# Side-chain edits in a minibinder against a Streptomyces DUF2785 protein

The target was a DUF2785 domain-containing protein from Streptomyces, possibly a single domain of it. Its site was a largely helical surface of aromatic and aliphatic side chains, with flanking loops and several charged residues.

Target sequence: MCWAGAVPGLVPEAAVRRWHAGFASWYPSERDTRGWDGSLGWLHAVAHGADAAAAFARRLPEERTGLLELCARRFTAPHTGYRYEQLEDARLARAITGILLAPGLTAEQAAGWLSVVTDALEGGGPGPVPPWAFNTFATLQALHLHLTRGLAEGGVPPHAVHVADRVAAVLRLPCGWLA

Starting 72-residue binder: GPLERFDDYPEELDRRSPPRVRGSLFAAAAAAFLEAEAIEDEERRRRVLDRAEERLRRDGASPDDVLDVLEA

All structures were modelled, and every effect on binding came from a calculation on the interface rather than from an experiment. Each variant was made from, and compared with, the best design so far, called the parent. Edited positions always refer to the binder.

(1) The edits were A to T at position 31 and L to P at position 70. A31, in helix 3, had packed against target D51 and A52; loop residue L70 had touched and hydrogen-bonded to target W19. The pair was predicted to be beneficial and was carried forward. In a shifted pose, T31 hydrogen-bonded to the target A52 backbone, while P70 grazed target G22 and W26. Neither edit could be credited alone.

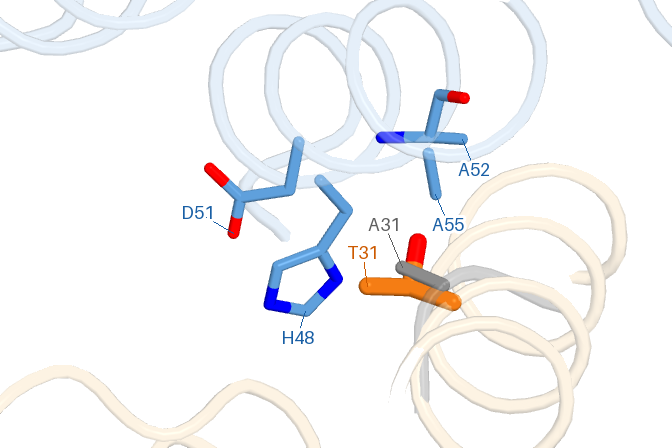
A to T at position 31 near target H48, D51, A52 and A55, with the old side chain gray, the new one orange and target residues blue. Here and below, any dashes link polar atoms that lie close in one sampled model; only those that persist from model to model count as bonds in the text.

(2) This variant combined A to V at position 27 with P to A at position 70. A27, in helix 3, had rested on target W26 and H48, and P70 had made only glancing contacts. Predicted affinity decreased. V27 also reached target F23, but the binder moved, its F26 left that ring, and A70 made no steady contact. A branched side chain may have crowded the aromatic surface.

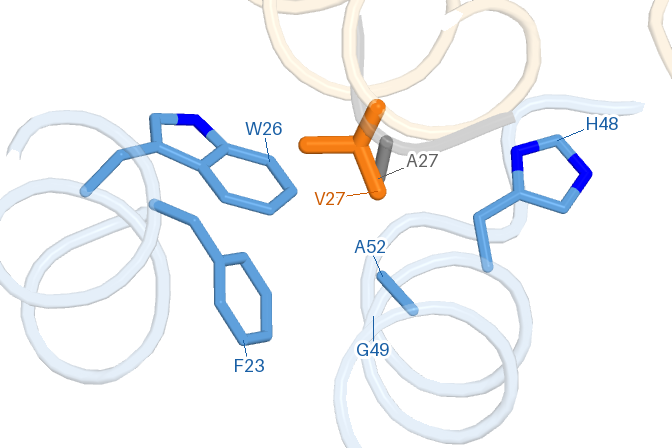
A to V at position 27, with target F23, W26 and H48.

(3) L to V at position 34 accompanied L to Y at position 67. L34, in helix 3, had packed against target V16, W19, A55, F56 and R59, and loop residue L67 against target W19. The variant scored below the parent. After a pose shift, V34 retained only target A55 and Y67 had no steady partner. Valine was probably too short to span this hydrophobic patch, although losing L67 may also have mattered.

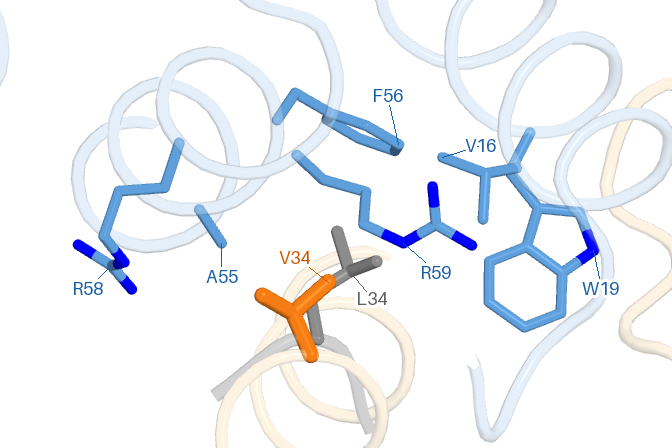
L to V at position 34, with target V16, W19, A55, F56 and R59.

(4) The edits were F to L at position 33 and V to G at position 69. F33, in helix 3, had touched target W19; V69, in the terminal loop, had no steady contact. These changes were predicted to strengthen binding and were kept. The binder repositioned, with L33 touching both target W3 and W19 and binder L56 reaching target W3. Flexible leucine may have fitted the tryptophans better, though G69, still unengaged, could have contributed by loosening the loop.

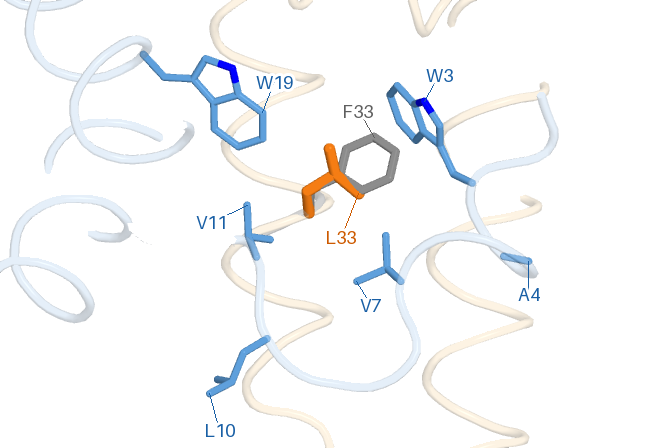
F to L at position 33, with target W3, V11 and W19.

(5) L to F at position 33 was paired with L to I at position 49. L33 had bridged target W3 and W19, and L49, in helix 4, had packed on target W3 and A4. The combination was expected to hurt binding. In the altered pose, F33 kept only target W19 and I49 moved to target L10. Both, along with binder L56, lost target W3, suggesting that covering this indole ring mattered.

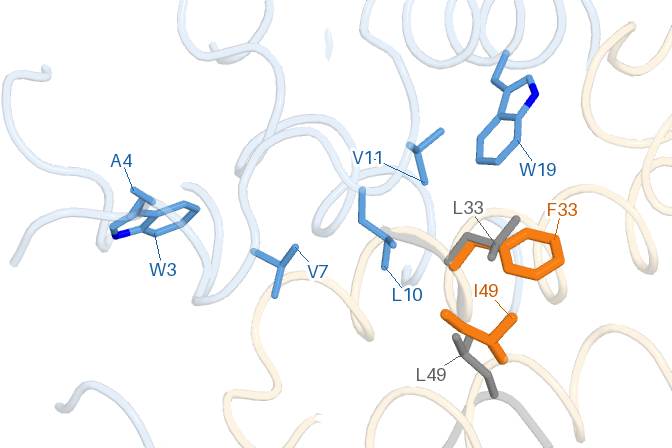
L to F at position 33 and L to I at position 49, with target W3, A4, L10 and W19.

(6) This variant carried L to F at position 34 and E to D at position 37. L34 had occupied the patch around target F56. E37, also in helix 3, had packed along target L10, V11 and R59, hydrogen-bonded to the V11 backbone and formed a salt bridge with R59. Predicted affinity fell sharply. The pose changed; F34 kept the leucine's partners and added target W19, but D37 retained only the salt bridge. Aspartate probably lacked the necessary reach, and the bulkier ring may have displaced the helix.

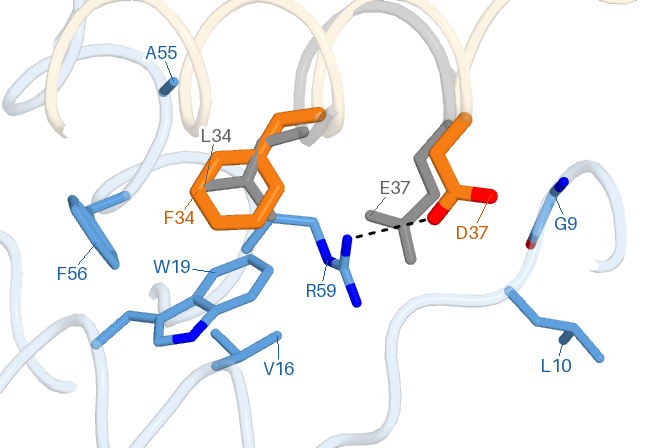
L to F at position 34 and E to D at position 37, with target L10, W19, F56 and R59.

(7) The edits were V to T at position 21 and T to A at position 31. V21, in helix 3, had brushed target L43, and T31 had packed on target D51 and hydrogen-bonded to target A52. The result was predicted to be neutral, and the parent was retained. T21 touched target E30 and D32, while A31 packed on target D51 and A52. The threonine's hydrogen bond therefore seemed dispensable, unless T21 compensated.

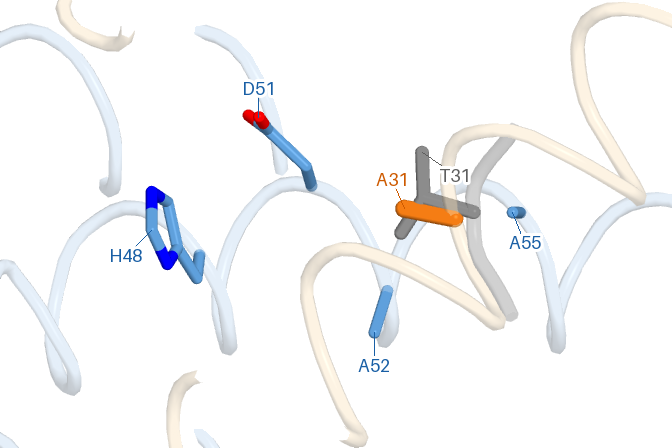
T to A at position 31, with target H48, D51, A52 and A55.

(8) T to I at position 31 came with R to W at position 46. T31 had lain against target D51 and A52, and R46, in helix 4, had skimmed target A4. The variant scored far below the parent. I31 kept both neighbours and W46 remained peripheral, but the binder shifted: its S24 lost contacts with target A45 and H48, and its A27 left target W26. Isoleucine may have been too large for this close approach, although the tryptophan's effect was not separated.

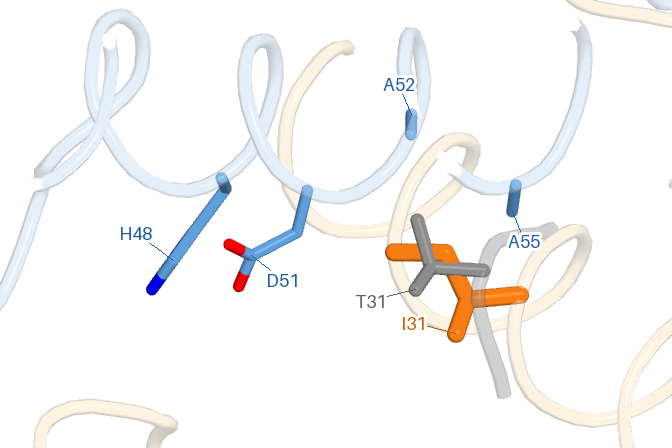
T to I at position 31, with target H48, D51, A52 and A55.

(9) Helix 3 received F to Y at position 26 and A to R at position 38. F26 had packed on target W19 and F23; A38 had no steady partner. Predicted affinity was essentially unchanged, so the parent stayed. Y26 preserved the aromatic packing and hydrogen-bonded to the target W19 backbone, while R38 approached the like-charged target R58. Gain and repulsion may have cancelled, or both may have been small.

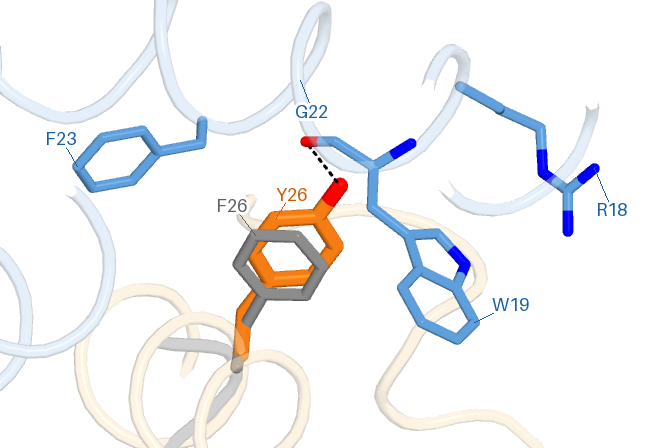
F to Y at position 26, with target W19, G22 and F23.

(10) The edits were P to N at position 19, in helix 3, and V to I at position 66, in the terminal loop. Neither original residue had steadily touched the target. The variant scored above the parent and replaced it. N19 and I66 made no steady contact either, so the contacts did not explain the gain.

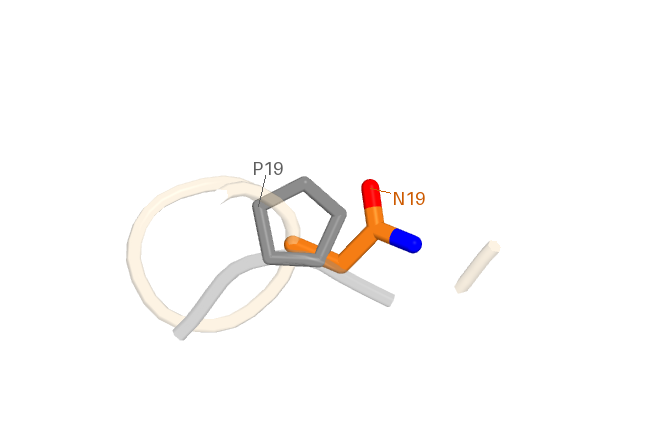
P to N at position 19, with no target residue close enough to draw.

(11) A to R at position 38 was combined with L to V at position 49. A38 had been unengaged, whereas L49 had packed on target W3 and A4. The pair was predicted to be strongly deleterious. The pose moved, R38 lay against target R58, and V49 had no steady contact. Binder L56 and P63 also left target W3. Uncovering that ring probably added to any charge repulsion.

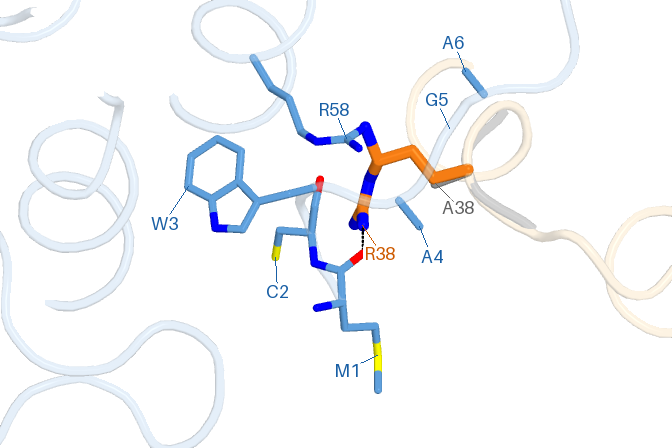
A to R at position 38, with target R58 and the segment from M1 to A6.

(12) This variant had R to Y at position 16 and L to R at position 67. R16, in helix 2, had no steady partner; L67 had packed on target W3 and W19 and hydrogen-bonded to W19 through its backbone. The edits were predicted to weaken binding greatly. Neither new residue engaged the target steadily in the shifted pose. Charged arginine was probably a poor substitute for leucine against the tryptophans.

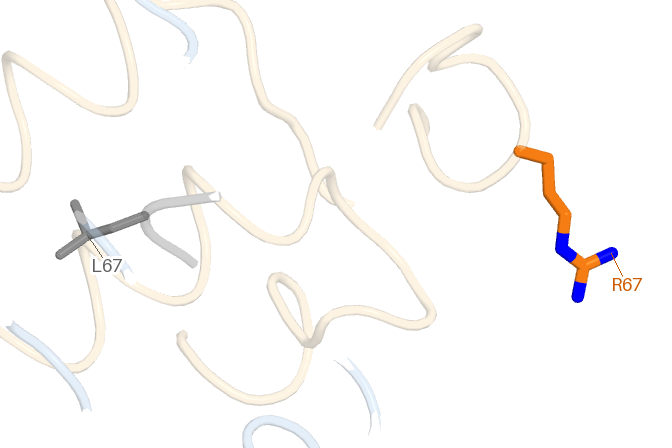
L to R at position 67, with the old binder laid onto the new pose and no target residue close enough to draw.

(13) The edits were A to R at position 38, previously without steady contact, and L to R at position 67, previously against target W3 and W19. Predicted affinity dropped steeply. The binder repositioned, R38 neared target R58, and R67 made only a backbone hydrogen bond to target R18. A salt bridge from binder E35 to target R58 did not compensate. Lost tryptophan packing, shared with variant 12, was the likeliest main cause.

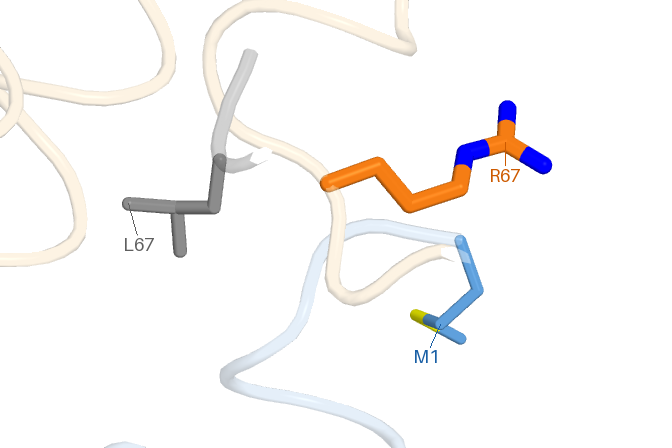
L to R at position 67, with target M1 and the old binder laid onto the new pose.

(14) R to Y at position 16 accompanied A to R at position 38. Neither original side chain had a steady target contact. The variant was predicted to be deleterious. Y16 remained unengaged, while R38 pressed against target R58. Repulsion was a plausible cause, although variant 9 had tolerated R38 alongside Y26.

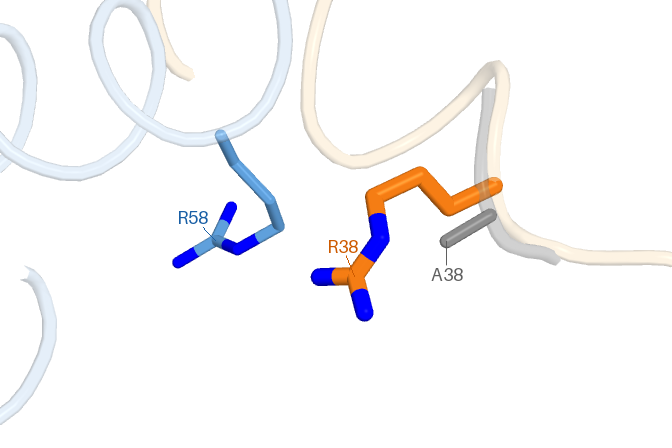
A to R at position 38, with target R58.

(15) R to Y at position 16 was paired with V to T at position 21. R16 had been unengaged, and V21 had just reached target L43. The variant scored about level with the parent, which was retained. Y16 found no partner, and T21 lightly touched target E30, D32, L43 and A45. Both positions appeared tolerant, pointing to the accompanying edits as the main liabilities in variants 12 and 14.

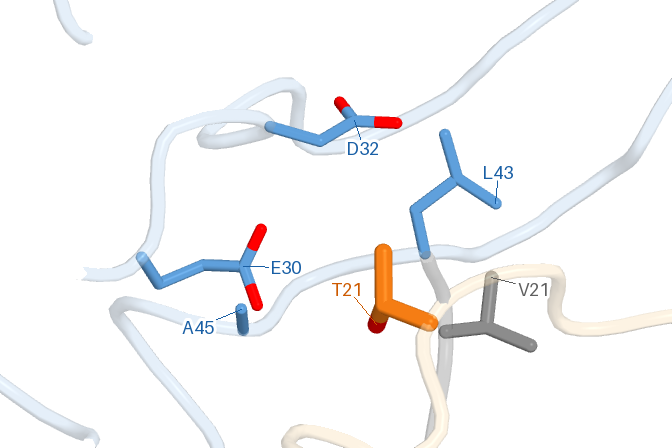
V to T at position 21, with target E30, D32, L43 and A45.

(16) The edits were R to L at position 20, in helix 3, and V to A at position 48, in helix 4. R20 had grazed target D32, and V48 had no steady target contact. The changes were expected to hurt binding severely. L20 packed on target D32 and A48 stayed unengaged, but the pose shifted and binder L49 and P63 lost target W3. Removing a positive charge near aspartate, or loosening the binder's own packing, could have been responsible.

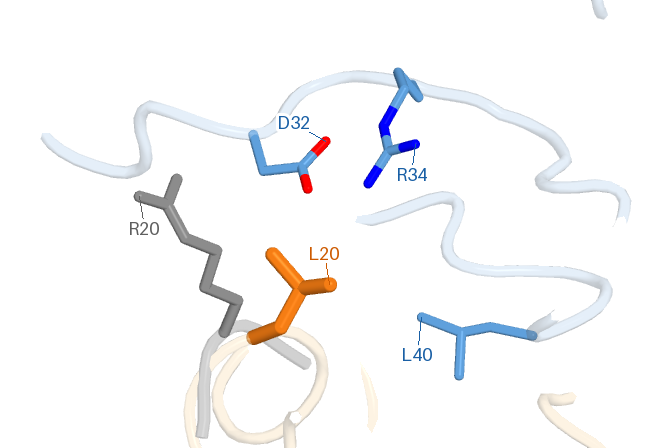
R to L at position 20, with target D32, R34 and L40.

(17) E to R at position 53 came with D to E at position 65. E53, in helix 4, had packed on target C2 and W3 and hydrogen-bonded to the W3 backbone; loop residue D65 had no steady partner. The pair was predicted to weaken binding. Neither replacement made steady contact, and binder L56 left target W3 as the pose changed. Arginine probably could not replace the carboxylate as a hydrogen-bond acceptor.

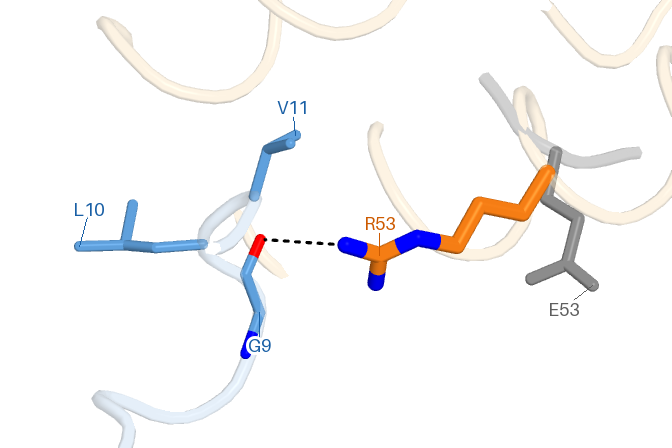
E to R at position 53, with target G9, L10 and V11 and the old binder laid onto the new pose.

The best design was variant 10, which carried N19, T31, L33, I66, G69 and P70. Its predicted binding was far stronger than that of the starting binder, and its interface was modelled with confidence.

Final sequence: GPLERFDDYPEELDRRSPNRVRGSLFAAAATALLEAEAIEDEERRRRVLDRAEERLRRDGASPDDILDGPEA

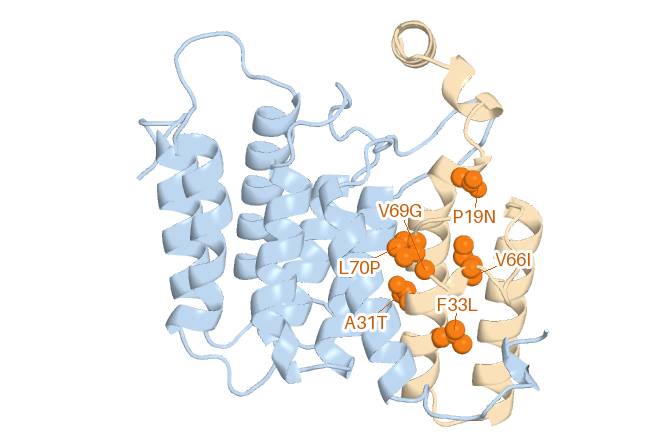
The final complex, with the target pale blue, the binder pale orange and side chains that differ from the start as orange spheres.

The predictions favored a binder that covered target W3 and W19 with leucines at positions 33, 49 and 67, supported by L56, P63 and an aromatic residue at position 26. Along helix 3, they favored leucine at 34 against target V16, A55 and F56, alanine at 27 against target W26 and H48, and alanine or threonine at 31. Polar anchoring came from binder S24 to target L43 and H48, E37 to target V11, R58 and R59, and E53 to the target W3 backbone.

Because edits were made in pairs, individual preferences remained inferences. The models argued against added bulk at 27 and 31, a smaller or larger residue at 34, shorter side chains at 37 and 49, arginine at 53 or 67, and losing R20 and V48 together. They also suggested avoiding a positive charge at 38, beside target R58.